The target is a bacterial DHHA1 domain-containing protein.

Target sequence: MPESQEQLLRCSTVHGNLLVLDLRNEETIYAVNRFMVYALFPQTNISIHVLWGLQKQNTVFATGKSITNRSSNTHIGELMLSYGGGGHANAGTCQVDNAQAADVLQALISKINADG

Starting binder sequence: SAEREAIRAAIDVLRRAERGEPAPGPLPPKPEGDDPVSRALFLALISAMDPEHFRDDPRVRRAIRTLERELRQ

Computed backbone of the complex, before any changes:
Amino acid sequence: MPESQEQLLRCSTVHGNLLVLDLRNEETIYAVNRFMVYALFPQTNISIHVLWGLQKQNTVFATGKSITNRSSNTHIGELMLSYGGGGHANAGTCQVDNAQAADVLQALISKINADG
Amino acid sequence: SAEREAIRAAIDVLRRAERGEPAPGPLPPKPEGDDPVSRALFLALISAMDPEHFRDDPRVRRAIRTLERELRQ
């Protein structure tokens, strides 16, 4: 628990409604307590976990709606599909070229905040 | 072995995700390959990010079967 909270605090950045948790440089990843995420970042309604894909071939965005802050109007699966991924209304993934990952993340931040 | 321990841990994570339950403690190491076992291990990691959305997911069940076969060899 203290390790997961420390990792969450160190690796997270808030971008309006979106919590970005960048785990690419982490050797050990701790499971995130969903209620702790809410307590620490109550204004956010979506989180994105950023991971290297297998063998660092690409960058994975694992995207999901908060279980406690249900204000988001984004359909996560449709958003992920527009970048070649998929999922459901509340959660999904996409995998993008490493060279494009920063630009895609900025686009995701903009869309998620525009949707409210 | 460390590999078999990682596989056992990944199965536990996947079973918890199948029930919509969070995984405890550190997650298993990220796999290095792109073979079916590595893909199942990676799904375990992804499922831990949002286990509620993997509840009753057939991909999770298939990943568990893949890893269980590997443990039997």

All structures and binding effects described here are computed estimates that only experiments could confirm.

## Design 1: S38P

Ser38, in the binder's second helix, just grazes the target's Leu54. After S38P, the binder is predicted to hold the target far more loosely than the starting design does. No reliable bound structure emerges. Proline lacks a backbone NH and restricts the chain's geometry, so it may distort this helix. The starting design stays.

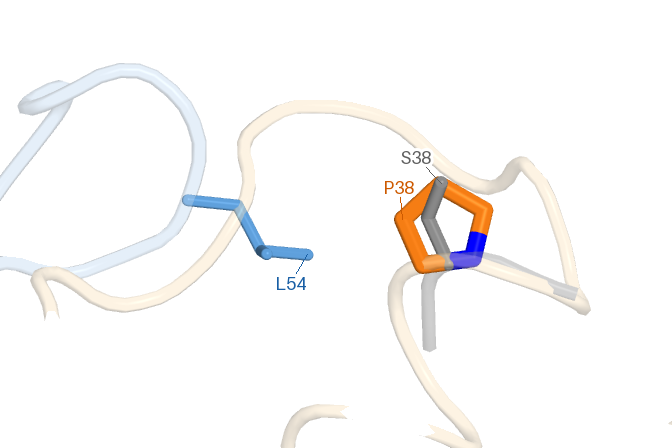
S38P overlaid on the earlier pose near the target's Leu54, with the old side chain gray, the new one orange and target residues blue. The close-ups each come from a single predicted structure, whose polar contacts are dashed; only those that persist from model to model count as bonds in the text.

## Design 2: H53E and A63V

The binder's loop residue His53 rests against the target's Asn90 and Ala91, while Ala63, in its third helix, makes no lasting contact. The predicted effect is strongly unfavorable for binding, and the binder's position becomes uncertain. Glutamate may be a poor substitute for the flat histidine ring, although valine could also disturb the helix. Both are dropped.

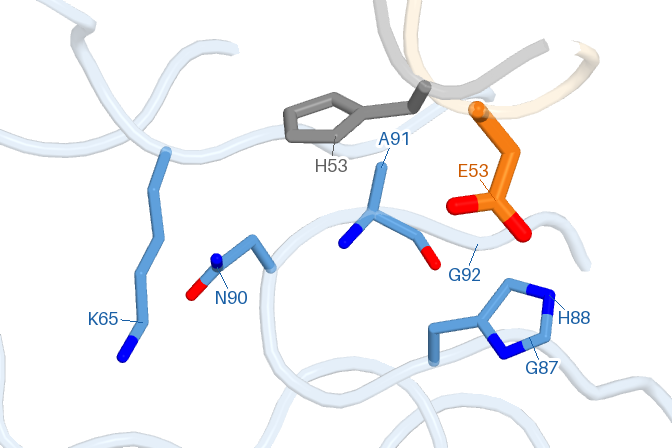
H53E near the target's Lys65, His88, Asn90 and Ala91.

## Design 3: L45I and P51E

Neither Leu45, in the binder's second helix, nor Pro51, in the following loop, touches the target consistently. According to the prediction, these substitutions make the binder better at holding it. Ile45 brushes the target's Ile29, Glu51 forms a salt bridge with the target's Arg34, and the binder's Met49 gains packing against the target's Leu51. Charge pairing or improved hydrophobic fit could be responsible. Both substitutions carry forward.

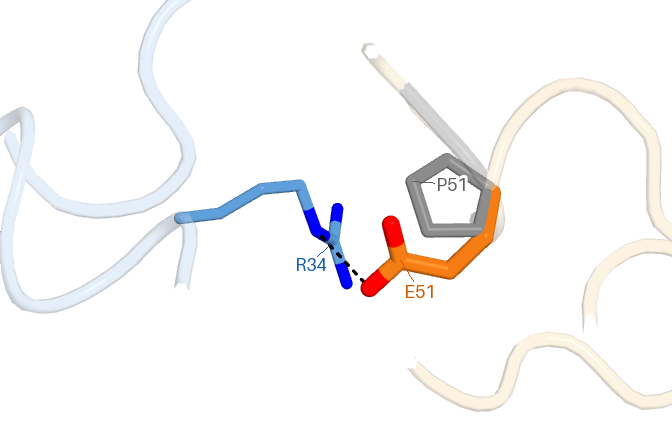
P51E beside the target's Arg34.

## Design 4: P31N and S38I

The binder's loop residue Pro31 lies against the target's Leu54, which binder Ser38 only skims. With P31N and S38I, the modelled grip is much looser than that of the best design so far. The complex cannot be modelled with confidence. Asparagine gives up proline's rigid, nonpolar ring, and isoleucine may crowd a site suited to serine. Neither is kept.

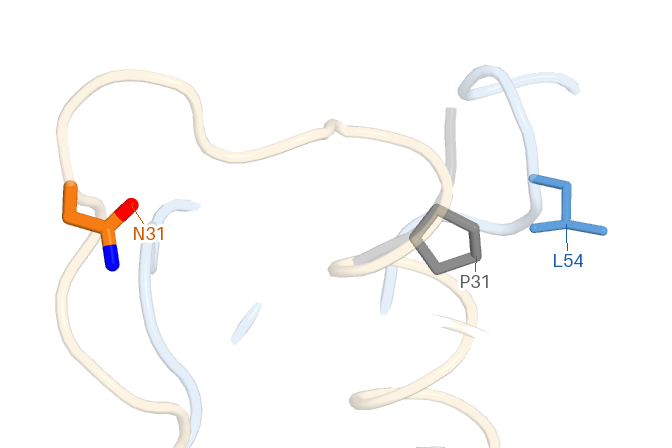
P31N overlaid on the earlier pose beside the target's Leu54.

## Design 5: P24E

Pro24, in the binder's long loop, makes slight contact with the target's Ala31. The computed effect of P24E is favorable for binding. Glu24 touches Ala31 just as lightly, so the contacts do not explain the gain. This becomes the best design so far.

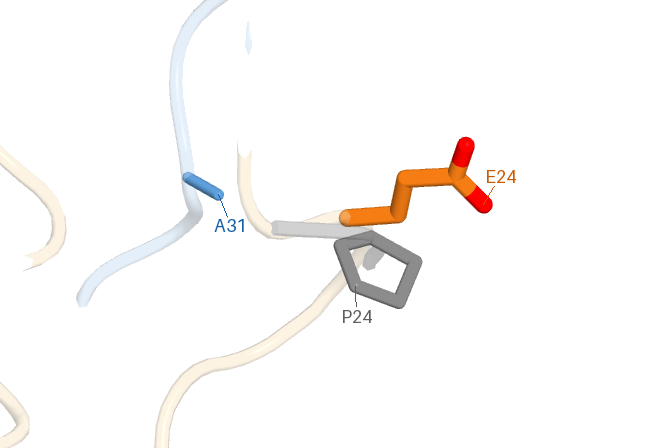
P24E next to the target's Ala31.

## Design 6: P31N, E32L and D34E

In the same binder loop, Pro31 packs against the target's Leu54, the backbone of Glu32 hydrogen-bonds to the target's Gln55, and Asp34 skims target residues Leu54, Gln55 and Gln57. The prediction is that these substitutions make the binder much worse at holding the target.

Glu34 gains a hydrogen bond to Gln57, but Leu32 only brushes Gln55, and Asn31 trades Leu54 for a faint contact with the target's Lys56. The new bond probably cannot repay the lost packing and backbone bond. All three are discarded.

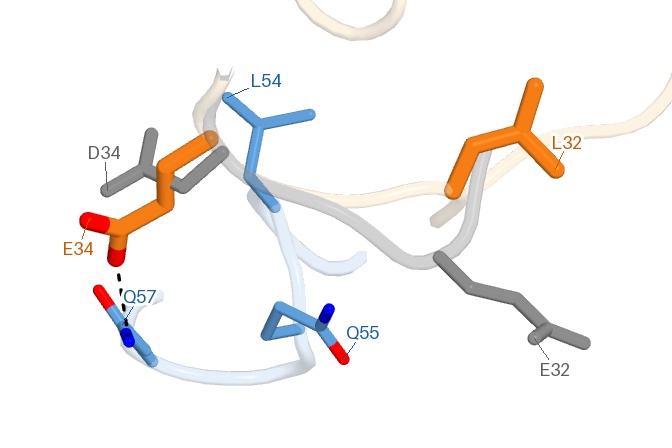
D34E and E32L near the target's Leu54, Gln55 and Gln57.

## Design 7: L27E

The binder's loop residue Leu27 nestles against the target's Ile29, Tyr30 and Ala31, and forms a backbone-to-backbone hydrogen bond with Ile29. After L27E, the binder is expected to hold on far more loosely than the best design so far. No dependable pose is found. Glutamate could in principle make the same backbone bond, so the likely problem is placing a charge where leucine fits a largely nonpolar surface. Leu27 stays.

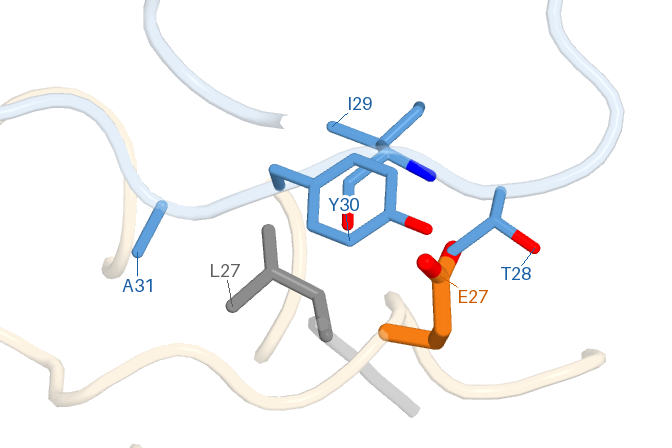
L27E overlaid on the earlier pose by the target's Thr28, Ile29, Tyr30 and Ala31.

## Design 8: A23I, A48G and E51P

The binder's loop residue Ala23 grazes the target's Ala31, Ala48 in the second helix has no steady contact, and Glu51 forms the salt bridge with the target's Arg34. The predicted effect of the three substitutions is favorable for binding.

Ile23 now packs against Ala31, Gly48 brushes it, and the restored Pro51 gives up the salt bridge. Elsewhere, binder residues Glu24, Asp34 and Phe42 gain packing against the target's Asn33, Leu54 and Leu51, respectively, while binder His53 loses contact with the target's His88. A closer overall fit plausibly explains the gain, though no single substitution can be credited. The Glu51 salt bridge appears dispensable here. All three carry forward.

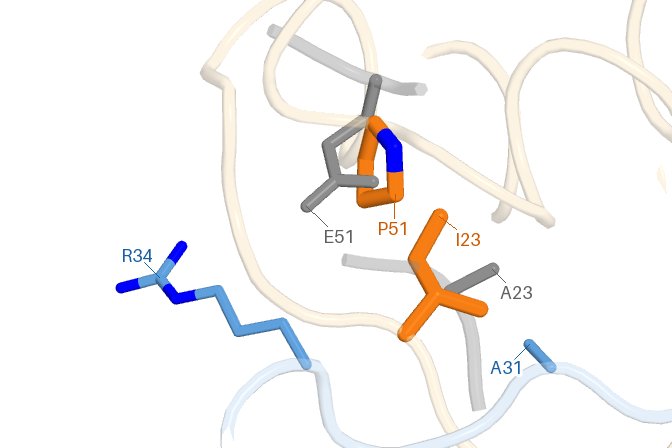
A23I and E51P with the target's Ala31 and Arg34.

## Design 9: D34N

The binder's loop residue Asp34 now rests on the target's Leu54 and Gln55. According to the prediction, D34N makes the binder about as good at holding the target as before. Asn34 keeps the packing against Leu54 but not Gln55. The two side chains are similar in shape, suggesting that the charge matters little. The best design so far retains Asp34.

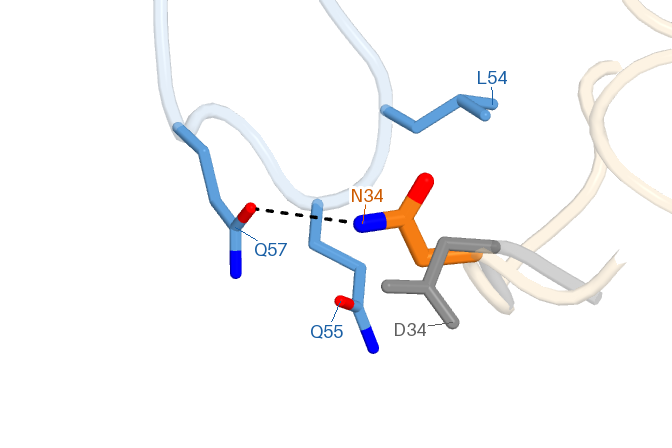
D34N near the target's Leu54, Gln55 and Gln57.

## Design 10: E24S and P31Y

The binder's Glu24 packs against and hydrogen-bonds to the target's Asn33, while binder Pro31 sits on the target's Leu54. After both substitutions, the predicted hold is far looser than in the best design so far.

Ser24 merely skims the target's Ala31, and Tyr31 scarcely reaches Leu54. Binder Asp34 loses its packing against target Leu54 and Gln55, and binder Glu52 loses its packing against target Arg34, although binder His53 gains contact with target Gly64. Serine may be too short to reach Asn33, and tyrosine may displace the loop. Neither is retained.

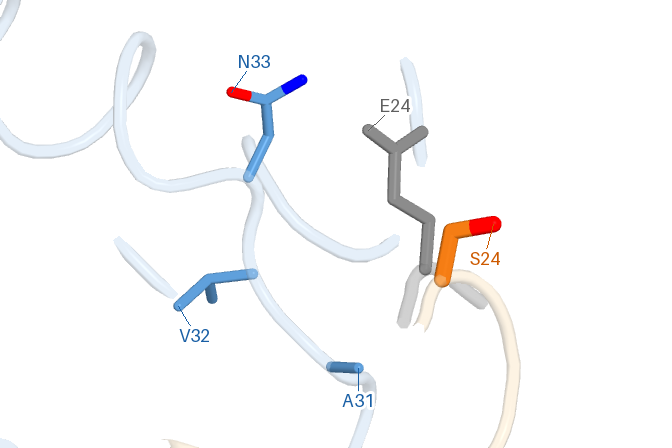
E24S beside the target's Ala31, Val32 and Asn33.

## Design 11: I46G

Ile46, in the binder's second helix, lightly touches the target's Leu51 and Ala62. The computed effect of I46G is strongly unfavorable for binding, and no trustworthy complex results. Such light contacts hardly explain so large a loss. Glycine removes the side chain and favors helices poorly, so it may loosen the helix that presents binder residues Phe42 and Met49. Ile46 stays.

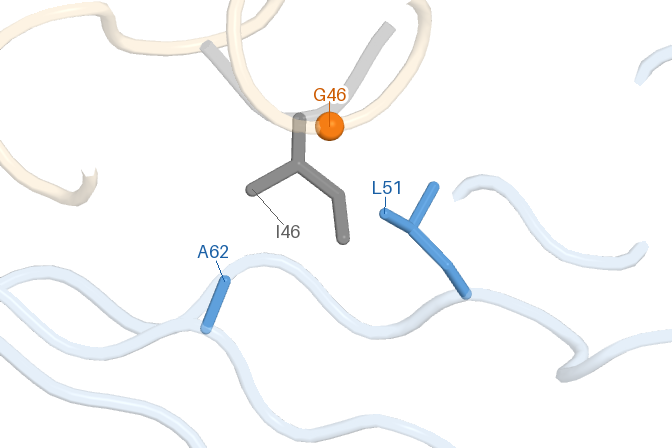
I46G near the target's Leu51 and Ala62.

## Design 12: S38Q, R39Y and I45S

Along the binder's second helix, Ser38 grazes the target's Leu54, Arg39 packs against that same leucine, and Ile45 brushes the target's Ile29. These substitutions are predicted to make the binder far worse at holding the target, leaving its placement unresolved. Serine removes hydrophobic bulk at position 45, while glutamine and tyrosine may fit poorly near Leu54. Every replacement of Ser38 so far has fared badly, but only proline was tested alone. All three are dropped.

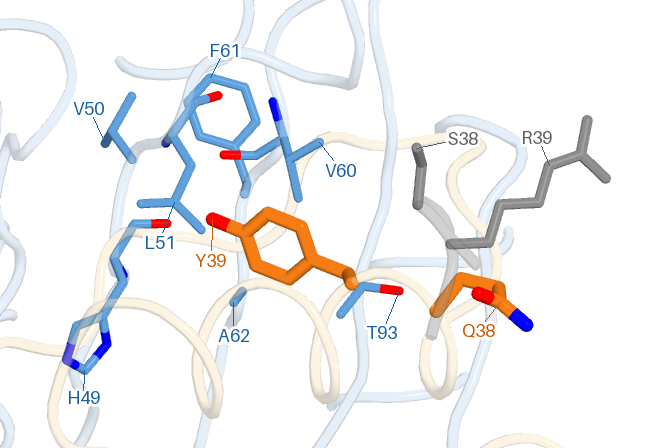
S38Q and R39Y overlaid on the earlier pose, with target residues including His49, Leu51, Val60 and Ala62.

## Design 13: L27F, F42W and E52L

The binder's Leu27 lies along target residues Ile29 to Ala31. Phe42, in its second helix, packs against the target's Leu51, Leu54 and Val60, and its loop residue Glu52 contacts the target's Ile67 and forms a salt bridge with the target's Arg34. After these substitutions, the binder is predicted to hold on much more loosely than the best design so far.

The prediction settles on no clear pose. The larger aromatic side chains may overfill their sites, and leucine cannot pair with arginine's charge, but these effects cannot be separated. None carries forward.

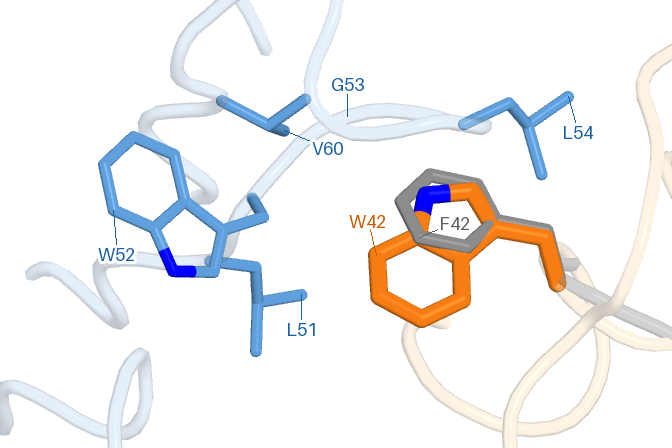
F42W overlaid on the earlier pose among the target's Leu51, Trp52, Leu54 and Val60.

## Design 14: I23F and P26L

In the binder's long loop, Ile23 packs against the target's Ala31 and Pro26 against the target's Tyr30. The predicted effect is unfavorable for binding.

Phe23 only skims the target's Ala31 and Val32, while Leu26 keeps Tyr30 and adds the target's Thr28. Binder Lys30 gains contact with target Glu27, but binder Glu52 and His53 lose their packing against target Arg34 and Asn90, respectively. The added contacts may come at the cost of shifting the whole binder. Both substitutions are set aside.

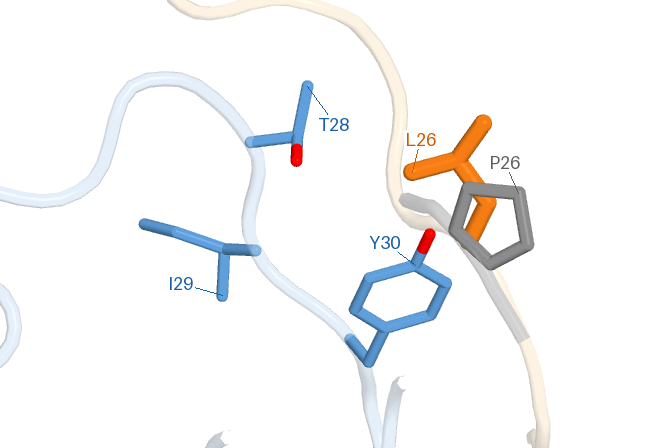
P26L beside the target's Thr28, Ile29 and Tyr30.

## Design 15: G25I, P26I and L27Y

The binder's Gly25 and Leu27 form backbone hydrogen bonds with the target's Ala31 and Ile29, respectively, and Pro26 between them rests on the target's Tyr30. According to the prediction, replacing all three makes the binder far worse at holding the target. No convincing bound arrangement remains. Glycine and proline probably shape the loop so that the two backbones can pair, and bulkier residues may prevent that approach. The original stretch stays.

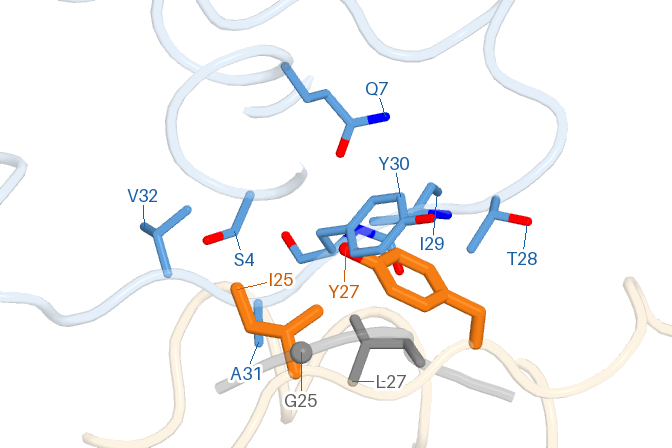
L27Y and G25I overlaid on the earlier pose near the target's Ile29, Tyr30, Ala31 and Val32.

## Design 16: K30P, F42Y and M49L

The binder's loop residue Lys30 hydrogen-bonds to the backbone of the target's Glu26. In the second helix, Phe42 covers the target's Leu51, Leu54 and Val60, and Met49 meets the target's Ile29, His49 and Leu51. With these substitutions, the modelled grip is far looser than that of the best design so far.

Pro30 makes no steady contact. Tyr42 hydrogen-bonds to the backbone of the target's Trp52 and keeps Val60, but loses both leucines. Leu49 keeps methionine's partners and adds the target's Leu23, while binder Glu24 loses its packing against target Asn33. The tyrosine hydroxyl may pull the ring out of position, though the lost lysine bond could also matter. None is kept.

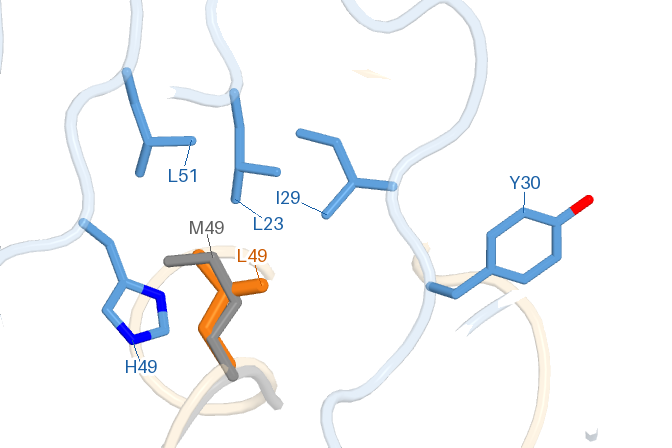
M49L among the target's Leu23, Ile29, Tyr30, His49 and Leu51.

## Design 17: F42V

Here only the binder's Phe42 changes, the residue spanning the target's Leu51, Leu54 and Val60. The computed effect of F42V is strongly unfavorable for binding. Val42 reaches only Leu54, and binder Asp34 and Glu52 lose packing against target Gln55 and Arg34, respectively. Valine is probably too small to fill the site. Together with the tryptophan and tyrosine designs, which included other changes, this suggests that shape matters as well as hydrophobicity. Phe42 stays.

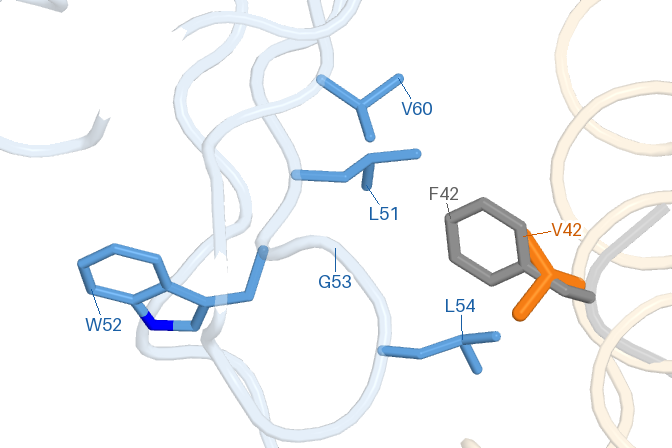
F42V among the target's Leu51, Trp52, Leu54 and Val60.

## What the predictions favor

The best design overall is design 8, which differs from the start by A23I, P24E, L45I and A48G. It is predicted to bind far better than the starting design, and its interface is modelled with confidence.

Final binder sequence: SAEREAIRAAIDVLRRAERGEPIEGPLPPKPEGDDPVSRALFLAIISGMDPEHFRDDPRVRRAIRTLERELRQ

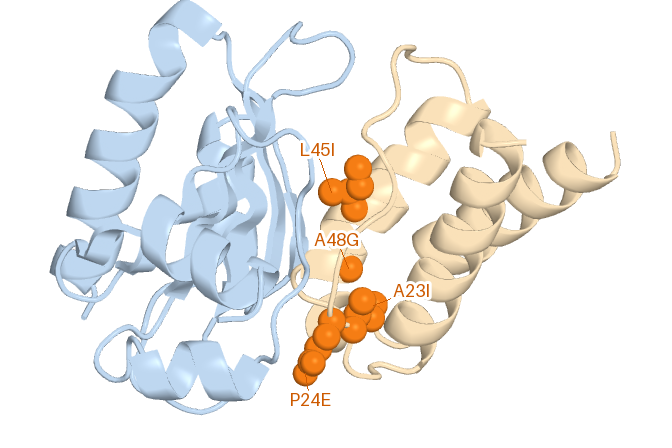
The final complex, with the target pale blue, the binder pale orange and side chains that differ from the start as orange spheres.

Along the target's loop from Ile29 to Asn33, the predictions favor a binder loop that pairs backbone to backbone through Gly25 and Leu27. Leucine's nonpolar side chain suits position 27, with Pro26 against the target's Tyr30, Ile23 against its Ala31 and Glu24 hydrogen-bonding to its Asn33.

At the target's hydrophobic patch around Leu51, Leu54 and Val60, they favor phenylalanine at binder position 42, flanked by Pro31, Arg39 and Met49 and supported by Ile46. Binder position 34 accepts aspartate or asparagine. At the edges, binder Lys30 bonds to the target's Glu26 backbone, Glu52 pairs with its Arg34, and His53 lies against its Asn90 and Ala91 while bonding to its Lys65 backbone. None of these edge residues was changed alone, so their individual importance is less certain.

The predictions most directly disfavor glutamate at binder position 27, valine at 42, proline at 38 and glycine at 46. Combined substitutions also caution against replacing Pro31, adding bulk to the Gly25 to Leu27 stretch, or trading established packing for a new hydrogen bond.